# A nanobody against ribosomal protein bL17

An arginine sits in a loop just beyond a beta strand of bL17, a protein of the large subunit of the bacterial ribosome. That loop, the neighbouring strands and a bit of helix made up the site for a 114-residue nanobody. All structures and effects described here came from a structure prediction model and may not reflect real binding.

Target: MRHRVGGRKLQRTSSHRLALFRNQSAALIKHEQIITTLAKARELRPYTEKLITLAKKGGLANRRLAHSRLLDDTQLKKLFDVLAERYKDRNGGYTRIIKAGIRASDAAQMAVIELVDRDTTAKGQDSGPVQVEEQENEEA

Starting nanobody: QVQLQESGGGLVQAGGSLRLSCAASGSVSSNNFMGWYRQAPGKQREFVAISNPVQTYYAGSVKGRFTISRDNAKNTVYLQMNSLEPEDTAVYYCNVIQRGEKYWGQGTQVTVSA

The predicted pose of the binder on its target:
Amino acid sequence: MRHRVGGRKLQRTSSHRLALFRNQSAALIKHEQIITTLAKARELRPYTEKLITLAKKGGLANRRLAHSRLLDDTQLKKLFDVLAERYKDRNGGYTRIIKAGIRASDAAQMAVIELVDRDTTAKGQDSGPVQVEEQENEEA
Amino acid sequence: QVQLQESGGGLVQAGGSLRLSCAASGSVSSNNFMGWYRQAPGKQREFVAISNPVQTYYAGSVKGRFTISRDNAKNTVYLQMNSLEPEDTAVYYCNVIQRGEKYWGQGTQVTVSA
Repeated sequence: MRHRVGGRKLQRTSSHRLALFRNQSAALIKHEQIITTLAKARELRPYTEKLITLAKKGGLANRRLAHSRLLDDTQLKKLFDVLAERYKDRNGGYTRIIKAGIRASDAAQMAVIELVDRDTTAKGQDSGPVQVEEQENEEA
Repeated sequence: QVQLQESGGGLVQAGGSLRLSCAASGSVSSNNFMGWYRQAPGKQREFVAISNPVQTYYAGSVKGRFTISRDNAKNTVYLQMNSLEPEDTAVYYCNVIQRGEKYWGQGTQVTVSA
């Protein structure tokens, strides 16, 4: 109802923008360091930091809200099981943006965005408990 | 502290190739972005290529001609430059991004003659 009156243009823009943020926030949580344009990094920072804040608060309601924004079950688990604990004593500032220069060909300002105190072994693999759950319970 | 040493620059004719190397010493994680920038006379330093183990990204003007690669055992990043053009003439700088800071080498001159 709201979306039908004023929202056709906003729905299209919101769906595209939301899909972009979902994909990039999942990549940032998974890899803990990514490169993108500076403009995208600046928008991604508050989006990802709100997810970390929800994970720190914990509980089913906050998990469901974070899931609605992230939609990636694997990274949701990492967010709540790993990142919430990592940042439990930090009040905001969970991400850092480093300008990576301007491309002369298209003038895009590039930036690296990363998690503060990131796991440097996160090489496109999940660094959270998903990868350990069934295999660690087996005896050799 | 990170220290970077570039090598492999020189004079080459248009259409030629060069391979730049950058050895990193000190405490450098293999997972940090390392890359190449260049600065032509009178211009700002510009992005050329950057990579970590997951992402590789090129400036549009060099995509398809330049290839960044990395030897983590040697803490060395390479830039293979093919089909060089006079517009590629610049000082090429190696870079690493670690703990929110950028570290630079001293640069190596690449000159492409017509």

Both chains are numbered sequentially, with no antibody numbering scheme. The starting nanobody could not be placed on the target with confidence.

## The two target loops

In the first round, with Ser29Glu + Ala59Gln, the binder was predicted to hold the target more firmly. A defined pose emerged. In CDR1, Glu29 formed a salt bridge with target Arg118 and rested against Thr120. In CDR2, Gln59 hydrogen-bonded to the backbone of target Ile102 and Ala104 and lay along Arg103 and Ala104. The longer side chains plausibly reached partners that serine and alanine could not, though their shares cannot be separated. This became the running best.

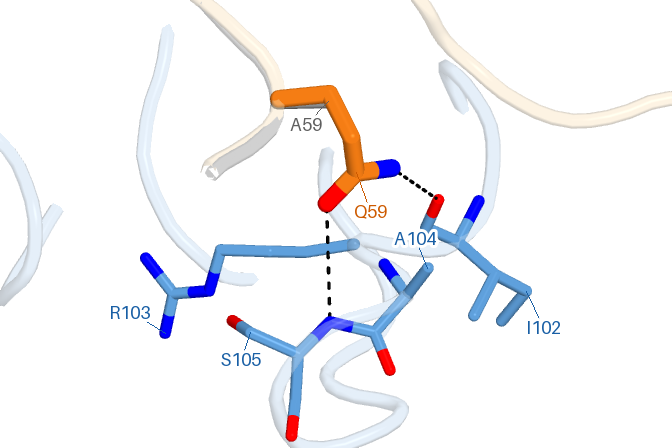
Ala59Gln near target Ile102, Arg103, Ala104 and Ser105, with the old binder laid onto the new pose, the old side chain gray, the new one orange and target residues blue. Throughout, dashed lines are the polar contacts of just the one model drawn; the description keeps to bonds found in a majority of the models.

## CDR2 and the middle of CDR3

The Val54Ala + Thr56Ser variant's affinity was estimated to be lower than that of the running best. In CDR2, Val54 had packed against the target's helical His31, while Thr56 only grazed target Asn137. Trimming both left no reliable pose, perhaps because the histidine lost its nonpolar partner.

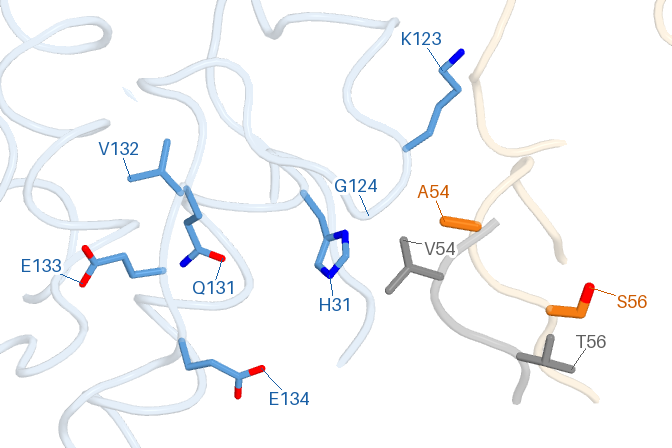
Val54Ala + Thr56Ser, with target His31, Lys123, Gly124 and Gln131 to Glu134.

For Gln59Ala + Gly100Ser, predicted binding deteriorated sharply, and the pose was lost. Alanine could not supply Gln59's hydrogen bonds to the target backbone. Serine also added bulk in CDR3, where Gly100 had lain lightly against target Arg96, Ile98 and Glu114.

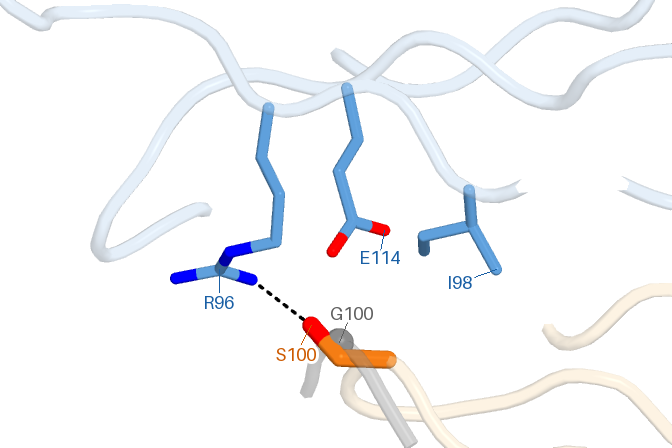
Gly100Ser beside target Arg96, Ile98 and Glu114.

The modelled interface of Asn52Arg + Gly100Lys was far poorer than that of the running best. Asn52 in CDR2 had only brushed target Gln33, and Gly100's contacts were equally light. With no convincing pose left, I could only suspect that two long cations suited this basic surface badly.

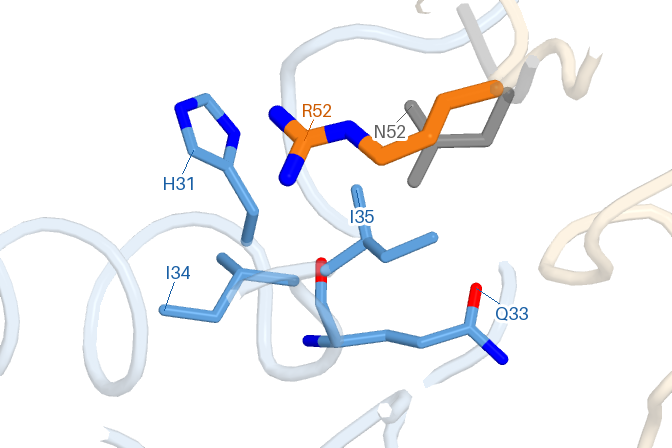
Asn52Arg near target His31, Gln33, Ile34 and Ile35, with the variant laid onto the earlier pose.

Once Tyr58Asp + Gly100Ala was introduced, the predicted interaction was severely undermined, leaving no dependable pose. Tyr58 in CDR2 had made no steady target contact, so lost contacts did not explain this. The new charge might have disturbed CDR2, or even a methyl might have crowded binder position 100.

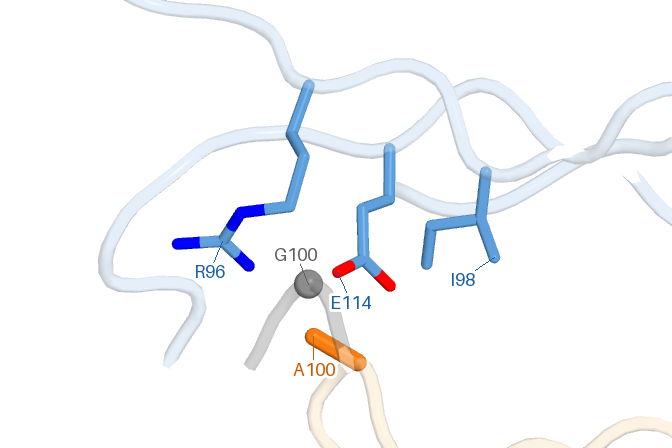
Gly100Ala against target Arg96, Ile98 and Glu114.

For Gln55Leu + Gly100Ala, the computed result was a large loss of binding, again without a settled pose. Gln55 in CDR2 had packed against target Ile34 and Ile35 and hydrogen-bonded to the latter's backbone, which a leucine side chain cannot do. Every replacement of Gly100 had fared badly, suggesting a need for glycine's small size or flexibility, but each had come with another mutation.

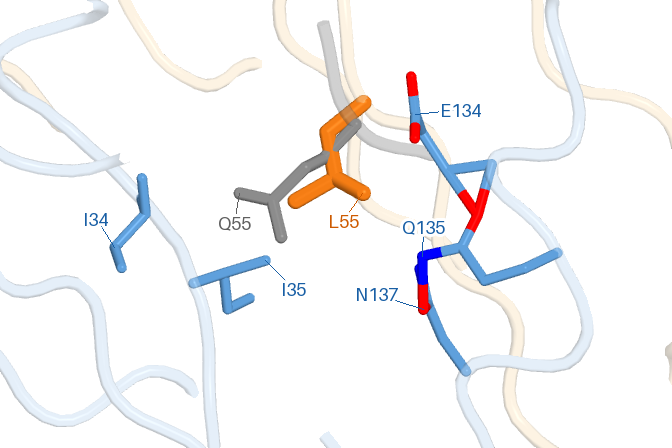
Gln55Leu near target Ile34, Ile35 and Asn137, with the variant laid onto the earlier pose.

## Around target Lys123 and Arg118

With Asn52Asp + Tyr57Val, the binder was expected to grip the target much more firmly. Where asparagine had skimmed target Gln33, Asp52 packed against target Lys123 and formed a salt bridge with it. Tyr57, also in CDR2, had hydrogen-bonded to target Arg103 and touched Met110 and Asn137, whereas valine only grazed Ile35 and Met110.

The binder's framework Phe47 now packed against target Arg103 and Met110, possibly using room the tyrosine had vacated, and the backbone of binder Asn31 bonded to target Lys123. An acid facing lysine also made sense beside the earlier loss with arginine at that position. Both mutations were carried forward.

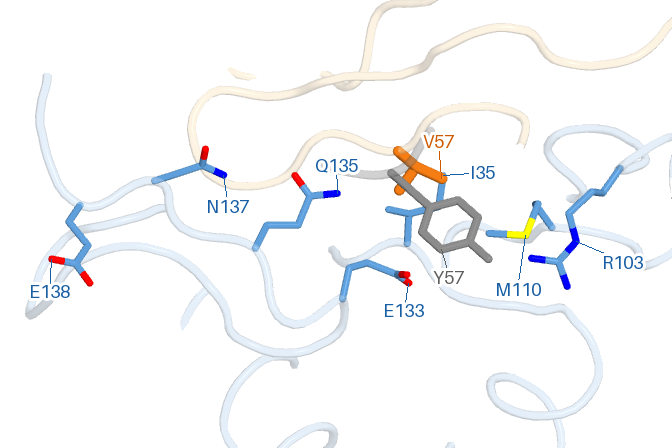
Tyr57Val with target Ile35, Arg103, Met110 and Asn137.

The affinity of Asn32Pro + Arg99Ser was estimated to exceed that of the running best. Asn32 in CDR1 gave up a hydrogen bond to target Arg118, and the proline merely brushed target Lys123. In CDR3, however, Ser99 took up a bond to Arg118, where the former arginine had only grazed target Arg96 and Glu114.

Binder Glu29 regained its salt bridge to Arg118 and Gln59 engaged target Ser105, although Phe47 left target Met110. Removing a positive charge near two target arginines probably helped, and proline may have stiffened CDR1. This became the running best.

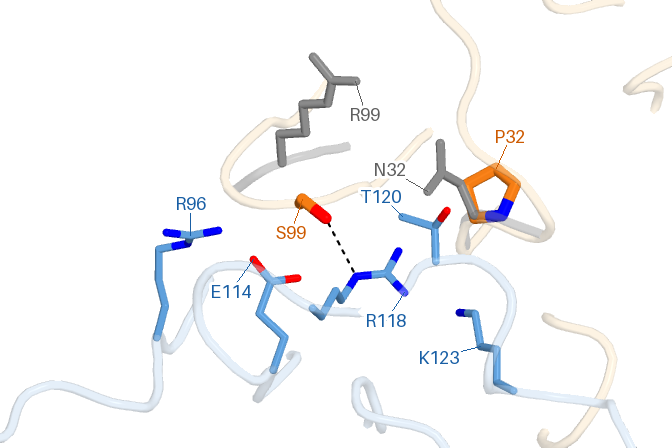
Arg99Ser + Asn32Pro, with target Arg96, Glu114, Arg118, Thr120 and Lys123.

## CDR1 and the target strands

For Glu29Tyr + Phe33Trp, binding probably deteriorated a great deal. Tyrosine lacked the charge that had paired Glu29 with target Arg118. Phe33 in CDR1 had nestled against target Gln33, Ile34, Ile35 and Val112, a largely nonpolar patch that tryptophan may have fitted less well. No trustworthy pose remained.

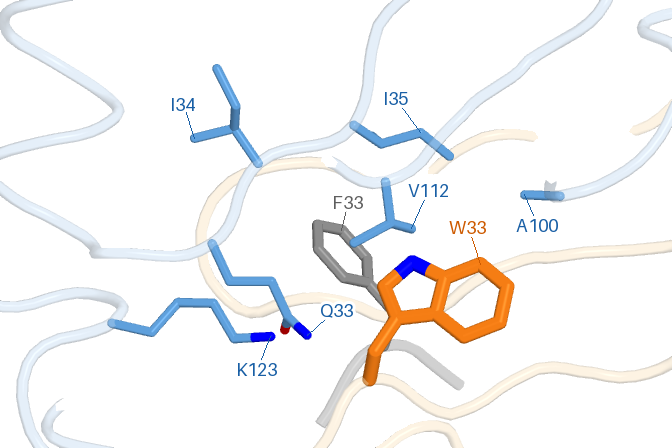
Phe33Trp among target Gln33, Ile34, Ile35 and Val112.

The predicted interface for Pro32Asn + Ser99Gly was much worse than that of the running best. Glycine lost Ser99's hydrogen bond to target Arg118, and the restored Asn32 only brushed that arginine, Gln33 and Lys123. Farther away, binder Phe47 and Gly60 lost backbone hydrogen bonds to target Ile102 and Ser105, respectively. New contacts, including binder Asn31 with target Thr120, apparently did not compensate.

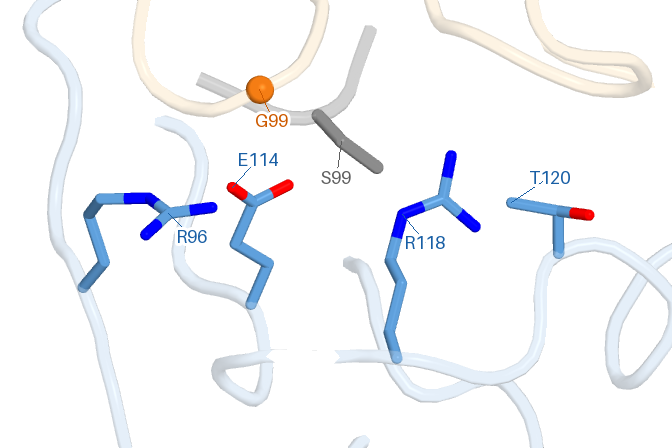
Ser99Gly beside target Arg96, Glu114, Arg118 and Thr120.

## CDR2 and its neighbours along the site

Once Val54Tyr + Gln59Leu was in place, the modelled interaction weakened. Tyr54 kept valine's packing on target His31 and Lys123 and added Gly124. Leu59, however, made no steady contact, forfeiting glutamine's bonds to the backbone of target Ala104 and Ser105, and binder Gly60 also let go of Ser105. The missing amide seemed the likelier cause.

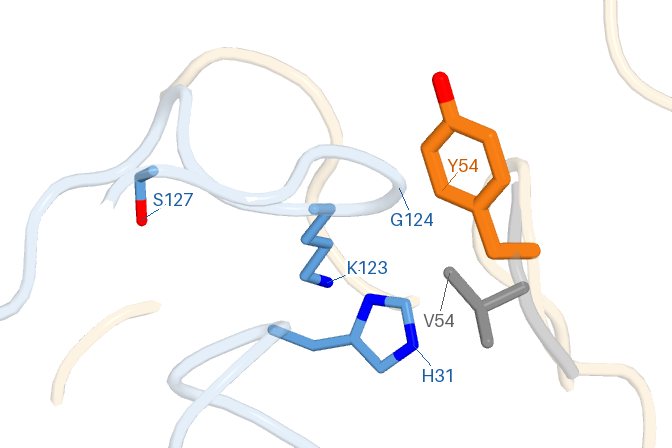
Val54Tyr with target His31, Lys123, Gly124 and Ser127.

For Glu29Pro + Ile50Trp, the prediction was a steep loss of binding, with no credible pose. Proline removed the salt bridge to target Arg118 and constrained CDR1. Ile50 in CDR2 had packed against target Ile35, where tryptophan may have fitted poorly. Either could have been responsible.

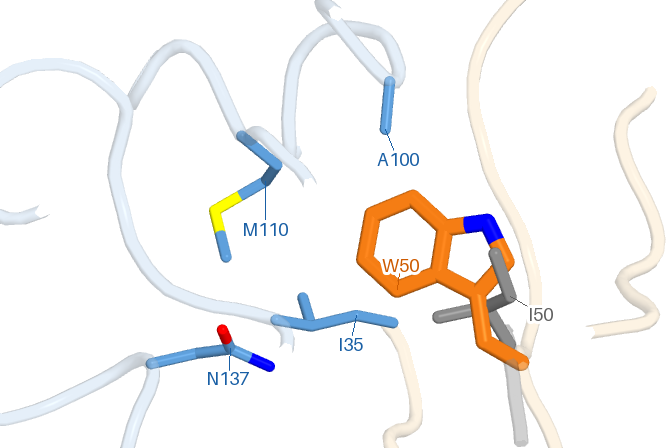
Ile50Trp near target Ile35, Ala100, Met110 and Asn137.

With Asp52Asn + Ser99Gly, the binder was predicted to hold the target far less firmly. Neutral Asn52 lost the salt bridge to target Lys123 and went back to grazing target Gln33, while Gly99 again had no bond to target Arg118. Binder Phe47 lost its backbone bond to target Ile102, and Gln59 left target Ser105. As with the earlier Ser99Gly pair, the disturbance spread across the interface.

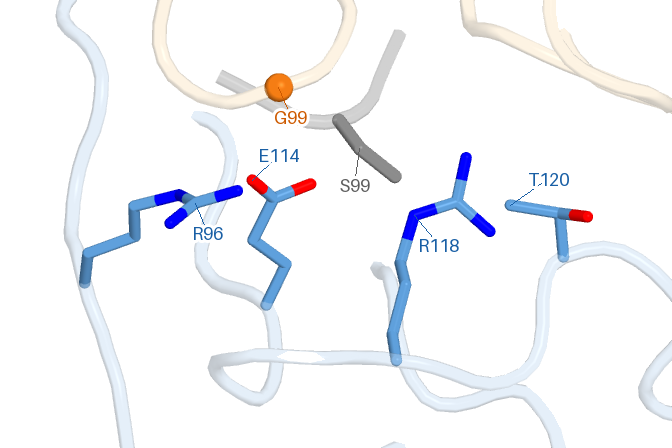
Ser99Gly with target Arg96, Glu114, Arg118 and Thr120.

The estimated affinity of Phe33Thr + Gln55Tyr fell far below that of the running best, and its placement became uncertain. Both original residues had covered target Ile34 and Ile35. Threonine offered much less nonpolar surface than phenylalanine, and tyrosine was unlikely to reproduce glutamine's bond to that strand's backbone.

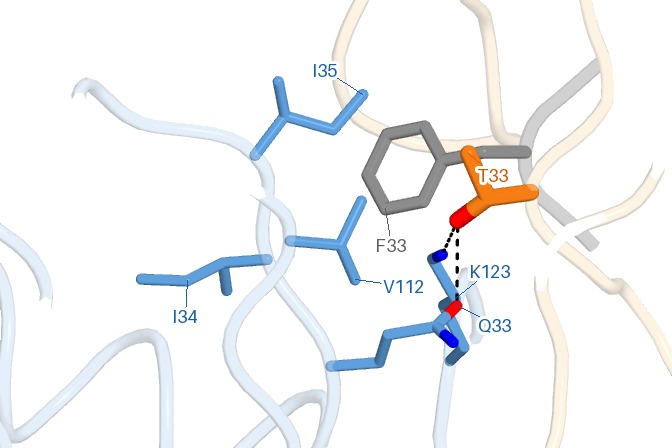
Phe33Thr among target Gln33, Ile34, Ile35 and Val112.

For Ile50Asn + Ser99Thr, binding probably worsened. Asn50 still touched target Ile35, and Thr99 kept the hydrogen bond to target Arg118. Binder Val54 lost its packing on target Lys123, as did binder Lys102 on target Ile98, while a few contacts appeared elsewhere. The contacts gave no clear explanation, though a polar amide is a poor partner for isoleucine.

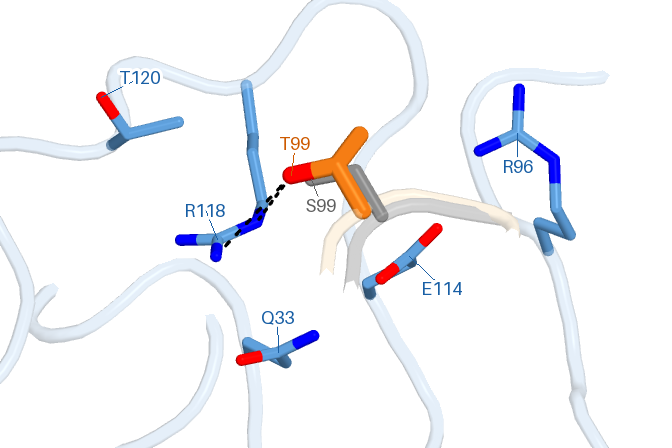
Ser99Thr near target Arg96, Glu114 and Arg118.

The modelled interface of Ser30Val + Pro53Arg was about as good as that of the running best. Like the serine before it, Val30 in CDR1 only skimmed target Thr120. Arg53 in CDR2 brushed target Lys123 and Gly124, where proline had made no steady contact. Both positions seemed peripheral, and the pair was not kept.

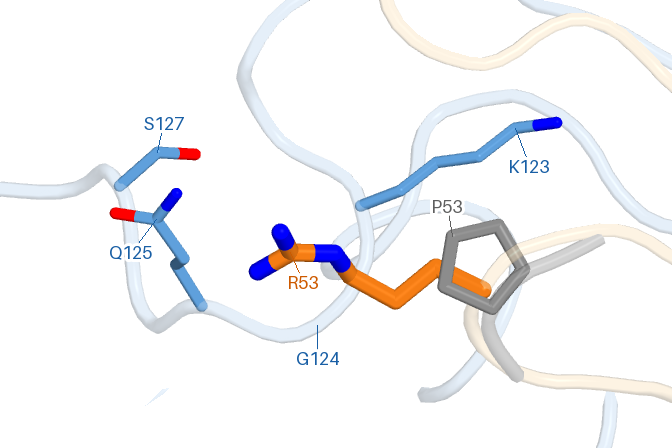
Pro53Arg beside target Lys123, Gly124, Gln125 and Ser127.

## The whole interface

The best design came from the eighth round and carried Ser29Glu + Asn32Pro + Asn52Asp + Tyr57Val + Ala59Gln + Arg99Ser. It had a confident pose and was predicted to bind far better than the start.

Final nanobody: QVQLQESGGGLVQAGGSLRLSCAASGSVESNPFMGWYRQAPGKQREFVAISDPVQTVYQGSVKGRFTISRDNAKNTVYLQMNSLEPEDTAVYYCNVIQSGEKYWGQGTQVTVSA

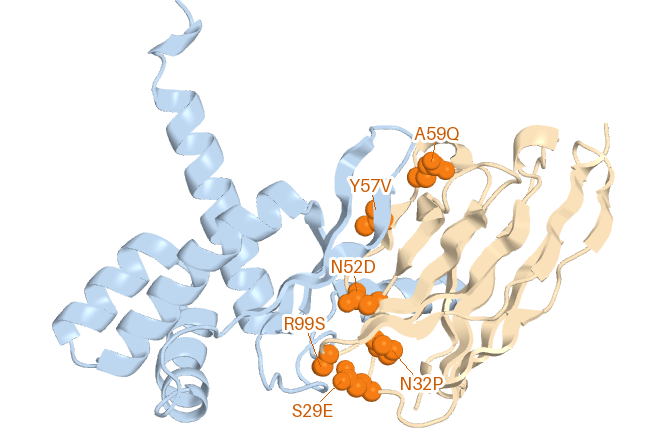
The final complex, with the target pale blue, the binder pale orange and side chains that differ from the start as orange spheres.

The predictions favored acids at binder positions 29 and 52, facing target Arg118 and Lys123, and a small hydroxyl side chain at 99 that also bonded to Arg118. Over the strand bearing target Ile34 and Ile35, they favored the binder's Phe33, Ile50 and Gln55, with nonpolar packing from position 54 on target His31. Like Gln55, Gln59 supplied an amide for exposed target backbone, in its case at Ala104 and Ser105, while a compact valine served at 57.

The binder's Tyr37, Phe47, Gly60, Ile97 and Lys102, never mutated, lined the target from Ile98 to Ser105, and the backbone of binder Gly100 bonded to target Glu114. Since mutations always came in pairs, the cautions apply to single positions only by inference. The predictions argued against removing either acid or either glutamine, placing arginine at binder positions 52 or 99, resizing Phe33 or Ile50, leaving position 99 without its hydroxyl, or adding a side chain to Gly100.